Antibody Fv variants against a DUF424 protein

Target, the DUF424 domain-containing protein from Methanocella: MMCVYLKVYNVGEEVLVAVCDEGLLGKEFSEGEVHLKVSMAFYGDESADYDEVVSALQDATIANLVGEQSVACAVENGFADASDVIYIEGVPHVQMVCM

Starting antibody Fv, numbered sequentially along each chain: VH: QVQLVQSGAEVKKPGASVKVSCKASGYGFIASIFEWVRQAPRQGLEWMGEINIADELIRLNQKFKDRVTMTRDTSTSTVYMELSSLRSEDTAVYYCARKDLRSPDEYWGQGTLVTVSS VL: DIVMTQTPLSLSVTPGQPASISCRSSQSLVNSHGINLLYWYLHKPGQPPQLLIYEASNRISGVPDRFSGSGSGTDFTLKISRVEAEDVGVYYCMQSIQTTNTFGGGTKVEIK

In silico complex, binder last:
């Protein structure tokens, strides 16, 4: 069972998808030179299942994913490359851009 | 087309802070990364950091020892860089630059002169 | 931080003659995809810097084909096959393989 939040934005011609693991919402991570805030304003608080996340990612022009479940979903389904994943305090983050 | 317009020149005393704005025109602001680069008198270019506009992921040059804050406002298509605890060696021209996520092209602002003197 | 060493510090070139600028990094600039994260910029007097070459060898759209980049790993070269008056300025290499990007010290190109 997947425990993530999903929020979809239409900004001009971009379809922006934000996905974070439920336990990460509102937290900040800093490691060395890298800083990330998992803001409620961006990631929202609407739960989604695996199929909903995959469906949203298929339509996305940009996706931002944070957390083990969220990032794994994107990588396993070919939306993001594992080599593009970064870790901040052990928390994975990846951005997908549709070319 | 993308154009970047920066705020005007500033004169500051040591210990103060300065906040430089960079307003983007054109489409695609959300799909971009903004960088800040400075050049002190008679010196080369120095990278200060970057902010990813979509998720606010920030990468900073450690040289600034947490003196730099970067923010963005998507409603006005504007990015900000604030440098605190100013020293005379912070006198420089500060540039913002925009890199699109889908294109290798870069767009640069006109630069903002910040002078730090007592 | 990765140190970027440029040579020469300055060039004085007869119009129409070639110029070559070397950039050497203290560490490999090749990422996990085999791409060299090395960039060349030109800073002309009175203008902001402009990107000329991305990923070691690719010209930005609108950059004349007399500019070419080459090299891999730690050794990179920018060549201008025929220097023109508008090519005057300071050239910088820059790496982005590490979080803190670093520029080389610059190479000033002048017309003699």
């Amino acid at each position: 069972m997947m425990c993530v939040y999903l929020k979809v934005y239409n900004v001009g011609e971009e379809v922006l998808v934000a996905v974070c693991d439920e336990g990460l919402l509102g937290k900040e991570f800093s490691e060395g030179e890298v800083h990330l805030k998992v803001s409620m304003a961006f990631y929202g608080d609407e739960s989604a299942d695996y199929d909903e996340v995959v469906s949203a990612l298929q339509d996305a022009t940009i996706a931002n994913l944070v957390g083990e479940q969220s990032v794994a979903c994107a990588v396993e389904n070919g939306f993001a490359d594992a080599s593009d994943v970064i870790y901040i305090e052990g928390v994975p983050h990846v951005q997908m851009v549709c070319m | 087309q993308v154009q970047l317009v920066q705020s005007g020149a500033e004169v500051k005393k040591p210990g103060a802070s300065v906040k430089v704005s960079c307003k983007a025109s054109g489409y695609g602001f959300i799909a971009s990364i903004f960088e800040w680069v400075r050049q002190a008198p008679r010196q080369g270019l120095e990278w200060m950091g970057e902010i990813n506009i979509a998720d606010e992921l920030i990468r900073l040059n450690q040289k600034f020892k947490d003196r730099v804050t970067m923010t963005r406002d998507t409603s006005t298509s504007t990015v900000y860089m604030e440098l605190s605890s100013l020293r005379s060696e912070d006198t420089a021209v500060y540039y913002c630059a925009r890199k699109d996520l889908r294109s290798p092209d870069e767009y640069w602002g006109q630069g903002t002169l910040v002078t730090v003197s007592s | 931080d990765i140190v970027m060493t440029q040579t020469p510090l300055s060039l004085s070139v007869t119009p129409g003659q070639p110029a070559s600028i070397s950039c050497r990094s203290s560490q490999s600039l090749v990422n996990s995809h085999g791409i060299n994260l090395l960039y060349w910029y030109l800073h002309k007097p009175g203008q902001p810097p402009q990107l000329l070459i991305y990923e070691a060898s690719n010209r930005i759209s609108g950059v004349p084909d007399r500019f070419s980049g080459s090299g891999s790993g730690t050794d990179f070269t920018l060549k201008i096959s025929r220097v023109e008056a508008e090519d005057v300025g300071v050239y910088y290499c820059m790496q982005s393989i590490q979080t803190t990007n670093t520029f080389g010290g610059g190479t000033k190109v002048e017309i003699k």

All structures and binding effects here are computed, and only experiments could confirm them.

1. Q: What does heavy-chain A31R in CDR-H1 do? A: Computed binding goes down, so the starting design remains the current lead. The alanine only grazes target E14 and I62, whereas arginine forms a salt bridge with E14. Heavy-chain R102 already pairs with that glutamate, so a second long cation may add more crowding than attraction.

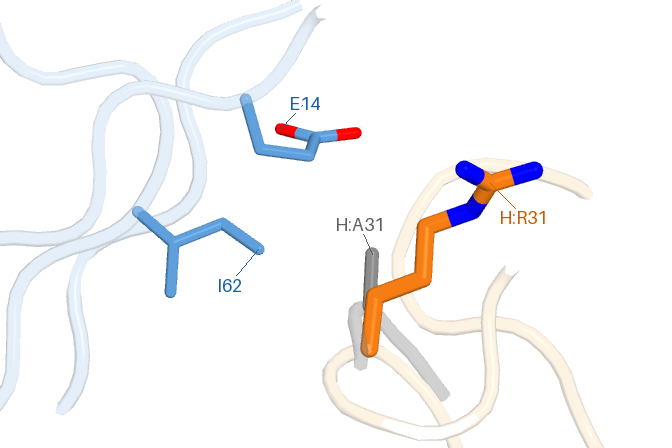
Heavy-chain A31R near target E14 and I62, with the old side chain gray, the new one orange and target residues blue. Only one of the repeated predictions is pictured each time, with dashes for its possible hydrogen bonds; only those that persist from model to model count as bonds in the text.

2. Q: How does heavy-chain L101I in CDR-H3 fare together with light-chain H33Y in CDR-L1? A: The mutant ranks lower than the current lead. Isoleucine rests against target I62 and V97 as leucine does, and tyrosine keeps histidine's hydrogen bonds to target S83 and D84. These unchanged partners do not explain the drop.

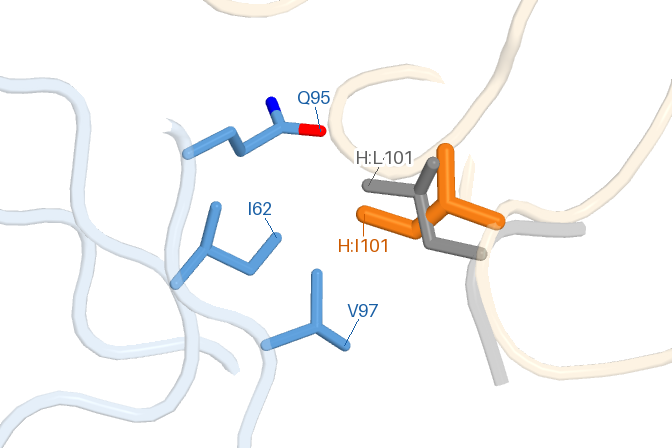
Heavy-chain L101I beside target I62, Q95 and V97.

3. Q: What about heavy-chain A31S with light-chain H33F? A: This pair ranks lower. Serine, like alanine, hardly reaches target E14 and I62. Phenylalanine has no polar ring atoms and gives up the hydrogen bonds to target S83 and D84. That loss plausibly outweighs a new bond from the heavy-chain A54 backbone to target N64, though neither mutation is tested alone.

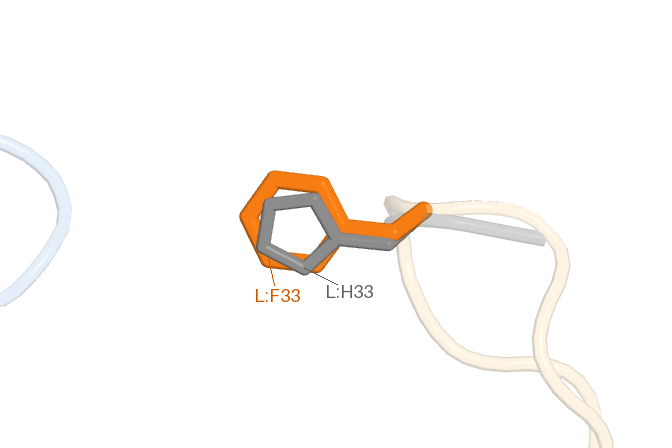
Light-chain H33F, with the old binder overlaid on the new pose and no target residue near enough to draw.

4. Q: What follows from heavy-chain R102L in CDR-H3? A: Computed binding goes down. Arginine forms a salt bridge with target E14, hydrogen-bonds to the backbone of target T61 and C98, and lies against V97 and M99. Leucine touches target E14, I62, V97 and M99 but makes none of the polar bonds, suggesting that nonpolar contact alone is insufficient here.

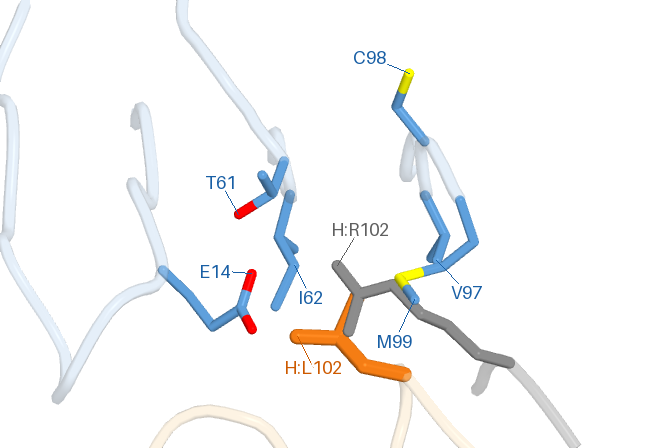
Heavy-chain R102L among target E14, T61, I62, V97, C98 and M99.

5. Q: Where does heavy-chain A54W in CDR-H2 rank? A: Lower than the current lead. Alanine touches only target L16, while tryptophan spreads across target Y9, L16, F42 and N64. Heavy-chain R102 and light-chain H33 also gain packing. The added contacts do not account for the result, although fitting such a large ring may carry a cost.

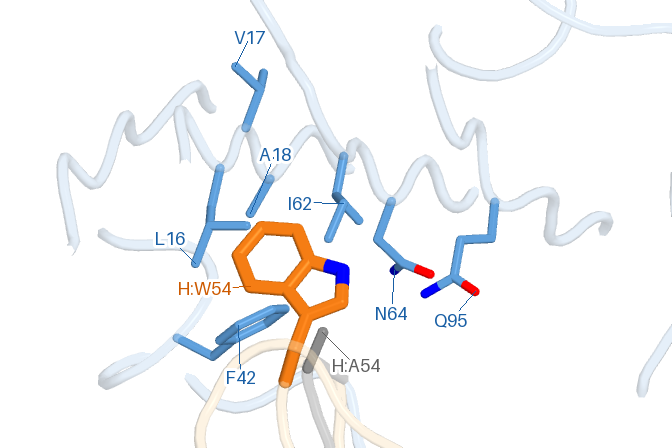
Heavy-chain A54W with nearby target residues, including L16, F42 and N64.

6. Q: What happens when heavy-chain L57R in CDR-H2 joins heavy-chain L101Y? A: Computed binding goes down sharply. In the current lead, the first leucine sits against target V34, L36 and I86, and the second against target I62 and V97. The mutant cannot be placed reliably, so its contacts are unknown. Charge on one hydrophobic patch or extra bulk on the other could be responsible.

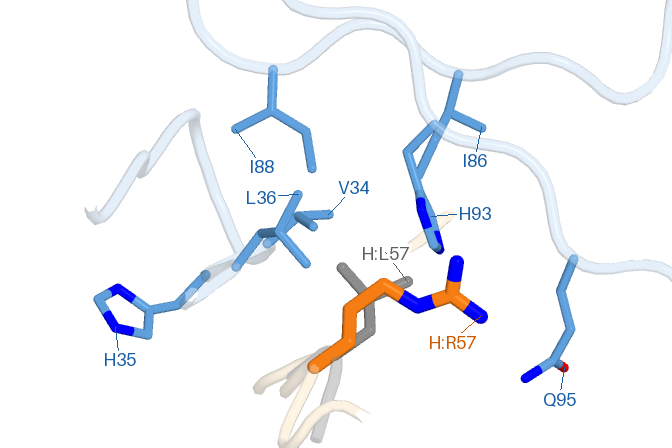
Heavy-chain L57R with target residues including V34, L36 and I86.

7. Q: And heavy-chain L57D on its own? A: It ranks far lower. A short, charged side chain replaces the leucine covering target V34, L36 and I86, and no dependable binding arrangement emerges. With both charges now faring badly, the likely lesson is that this patch needs a nonpolar partner.

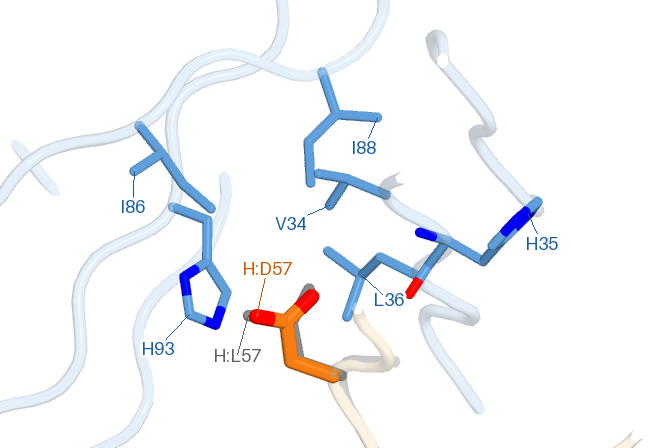
Heavy-chain L57D overlaid on the earlier design's pose, near target V34, L36 and I86.

8. Q: What is the effect of light-chain H33K plus light-chain T100E in CDR-L3? A: Computed binding is essentially unchanged, and the current lead stays. Lysine trades hydrogen bonds to target S83 and D84 for a salt bridge with D84. Glutamate loses threonine's hydrogen bonds to target E33 and puts a like charge beside it. A gain may offset a loss, or both effects may be small.

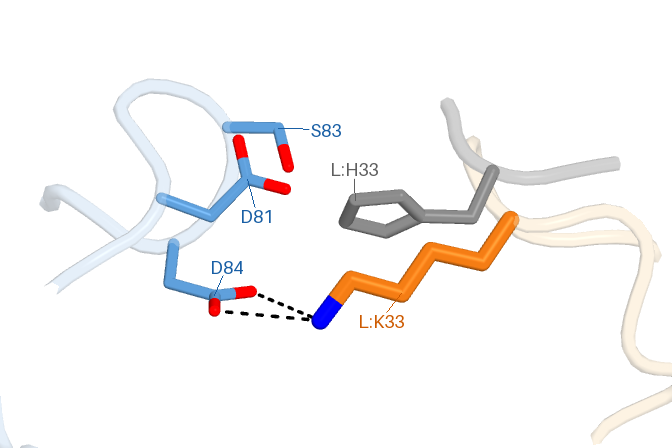
Light-chain H33K beside target D81, S83 and D84.

9. Q: How do heavy-chain D55P and R59S, both in CDR-H2, perform? A: Computed binding goes up, and this mutant becomes the current lead. Aspartate touches target F42 and N64 and hydrogen-bonds to target H93, while proline rests on N64 and H93. Heavy-chain position 59 makes only glancing contact either way. Heavy-chain E56 gains packing and a backbone-to-backbone hydrogen bond with target K37, though heavy-chain Q62 leaves target E33. Proline may shape the loop for that backbone pairing, but its contribution is not isolated.

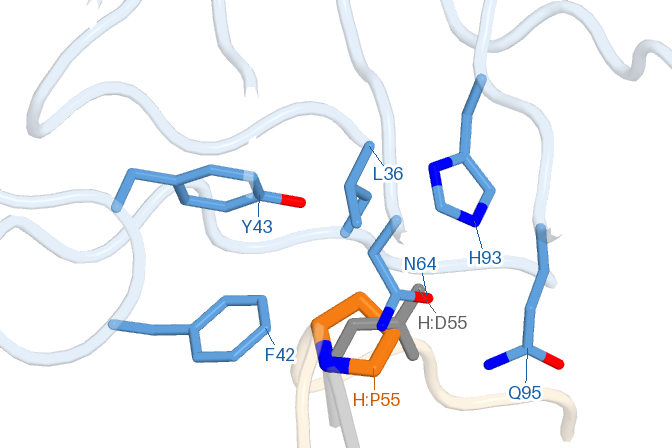
Heavy-chain D55P among target L36, F42, Y43, N64, H93 and Q95.

10. Q: What comes of adding heavy-chain A54E and S59T? A: The mutant ranks higher, and both mutations carry forward. Glutamate touches target F42 as the alanine now does, and threonine, like serine, just brushes target E33 and V34. Nearby, heavy-chain P55 gains contact with target L36, F42 and Y43, while heavy-chain I30 loses F42 and heavy-chain N52 loses its hydrogen bond to target Q95. Better seating of the proline may explain the gain.

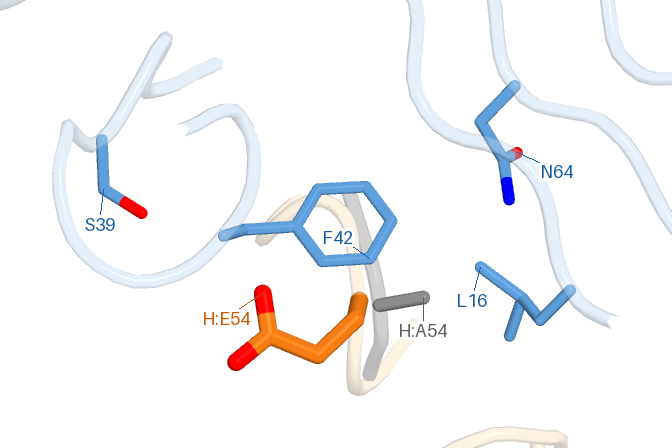
Heavy-chain A54E near target L16, S39, F42 and N64.

11. Q: How does heavy-chain G28E in CDR-H1 fare with heavy-chain P55N? A: The pair ranks far lower than the current lead. Heavy-chain position 28 stays at the fringe, near target V11. Asparagine keeps target F42 and N64, adding a hydrogen bond to N64, but lacks proline's contacts with target L36, Y43 and H93. Heavy-chain E56 also loses its backbone bond to target K37. New hydrogen bonds from heavy-chain N52 and E54 apparently cannot compensate, although G28E may share the blame.

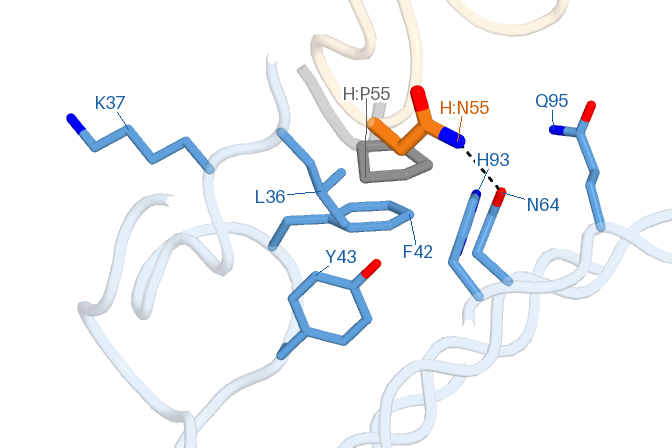
Heavy-chain P55N with target residues including L36, K37, F42, Y43 and N64.

12. Q: What do heavy-chain E54A and R102T do together? A: Computed binding goes down steeply. Alanine still touches target F42. Threonine hydrogen-bonds to target E14 and touches I62, but lacks arginine's salt bridge and its reach to target T61, V97 and C98. Heavy-chain P55 also slips from target L36, F42 and Y43. Given the R102L result, losing arginine probably contributes.

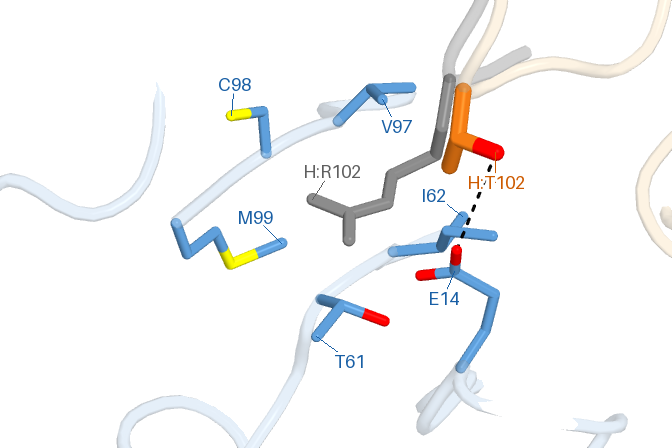
Heavy-chain R102T with target residues including E14, I62, V97 and C98.

13. Q: What if heavy-chain E54A is paired with heavy-chain P55D? A: This mutant ranks much lower. Alanine contacts target L16 in place of F42. Aspartate hydrogen-bonds to target H93 but misses proline's packing against target L36 and Y43. The backbone bond between heavy-chain E56 and target K37 again disappears, supporting the idea that proline organizes this loop.

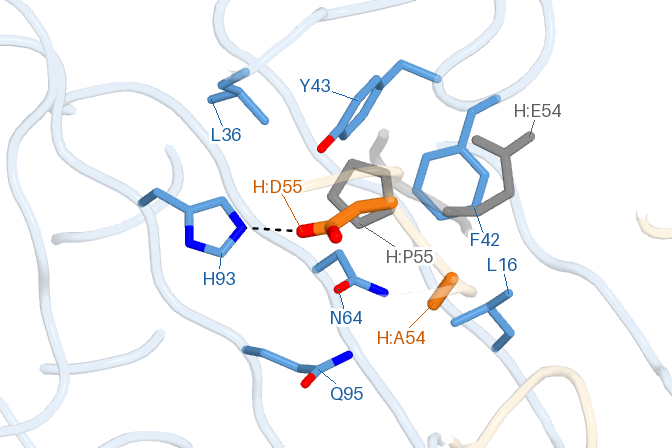
Heavy-chain P55D and E54A near target L16, L36, F42, Y43, N64 and H93.

14. Q: Where does heavy-chain E54G alone land? A: It ranks higher and becomes the current lead. Glutamate lies against target F42, which glycine scarcely meets. Heavy-chain I30 shifts from target V11 to F42, and heavy-chain N52 regains its hydrogen bond to target Q95. Heavy-chain P55 loses target L36 and Y43, so those contacts seem dispensable. Glycine's backbone freedom may help the loop settle beside the rigid proline.

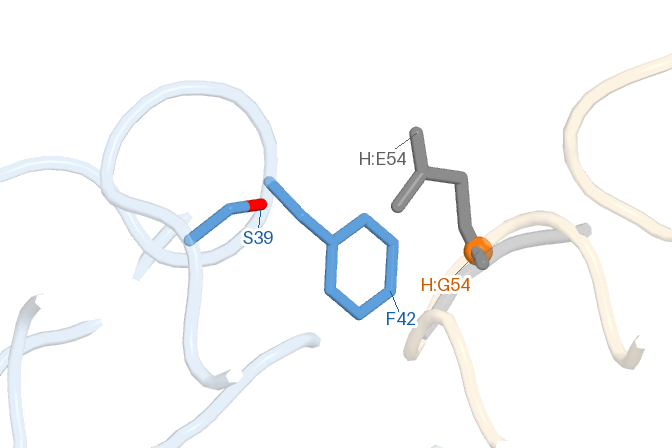
Heavy-chain E54G beside target S39 and F42.

15. Q: What results from heavy-chain G54D with light-chain H33K? A: Computed binding goes down, and neither mutation is kept. Aspartate adds packing against target F42, and lysine replaces histidine's hydrogen bond to target D84 with a salt bridge. Heavy-chain P55 regains target L36 and Y43, but heavy-chain N52 loses its bond to target Q95, and heavy-chain L60 and R102 shed some packing. This largely reverses the shifts seen with glycine, pointing tentatively to G54D.

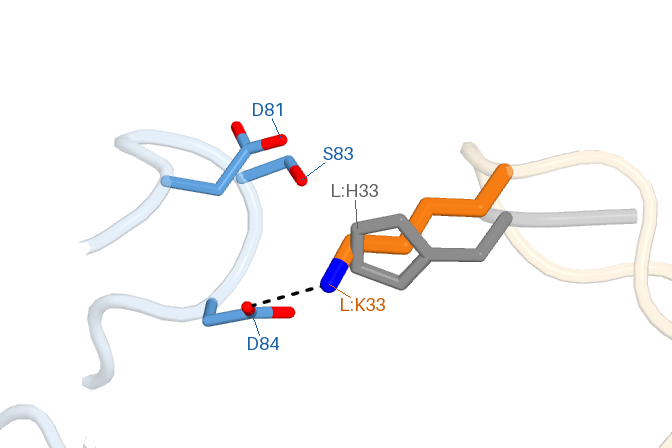
Light-chain H33K near target D81, S83 and D84.

The best design overall is mutant 14, which carries heavy-chain A54G, D55P and R59T relative to the start. It ranks far higher than the starting design, and its interface is predicted with confidence.

Its sequence: VH: QVQLVQSGAEVKKPGASVKVSCKASGYGFIASIFEWVRQAPRQGLEWMGEINIGPELITLNQKFKDRVTMTRDTSTSTVYMELSSLRSEDTAVYYCARKDLRSPDEYWGQGTLVTVSS VL: DIVMTQTPLSLSVTPGQPASISCRSSQSLVNSHGINLLYWYLHKPGQPPQLLIYEASNRISGVPDRFSGSGSGTDFTLKISRVEAEDVGVYYCMQSIQTTNTFGGGTKVEIK

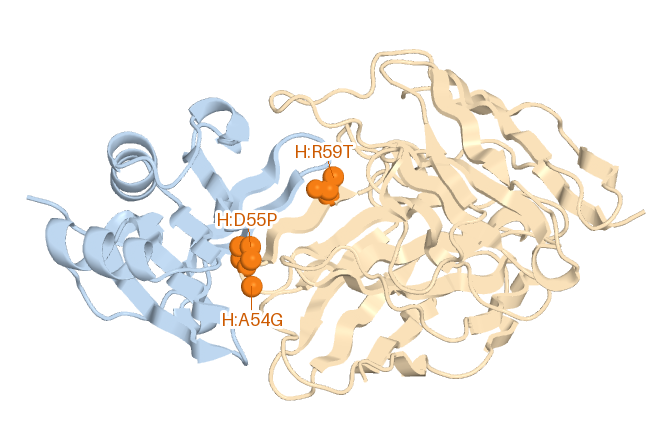
The final complex, with the target pale blue, the binder pale orange and side chains that differ from the start as orange spheres.

Against this target, the predictions favor a CDR-H2 that pairs with the target's backbone, with heavy-chain E56, I58 and framework L60 bonding to target K37, H35 and E33, respectively. The K37 bond comes and goes with proline at heavy-chain 55, although that position is never mutated alone. Glycine is the preferred neighbor at heavy-chain 54, with heavy-chain N52 bonding to target Q95. Any separate benefit of threonine at heavy-chain 59 is unresolved.

The predictions also favor leucine at heavy-chain 57 against target L36 and I86, and leucine at heavy-chain 101 against target I62. Arginine suits heavy-chain 102, where it reaches both target E14 and the C98 backbone. At light-chain 33, histidine supplies a hydrogen bond to target D84, and no mutant replacing it ranks higher.

They argue against charge at heavy-chain 57, tryptophan at heavy-chain 54, arginine at heavy-chain 31, and giving up heavy-chain P55 or R102. An extra contact or salt bridge does not by itself ensure better computed binding.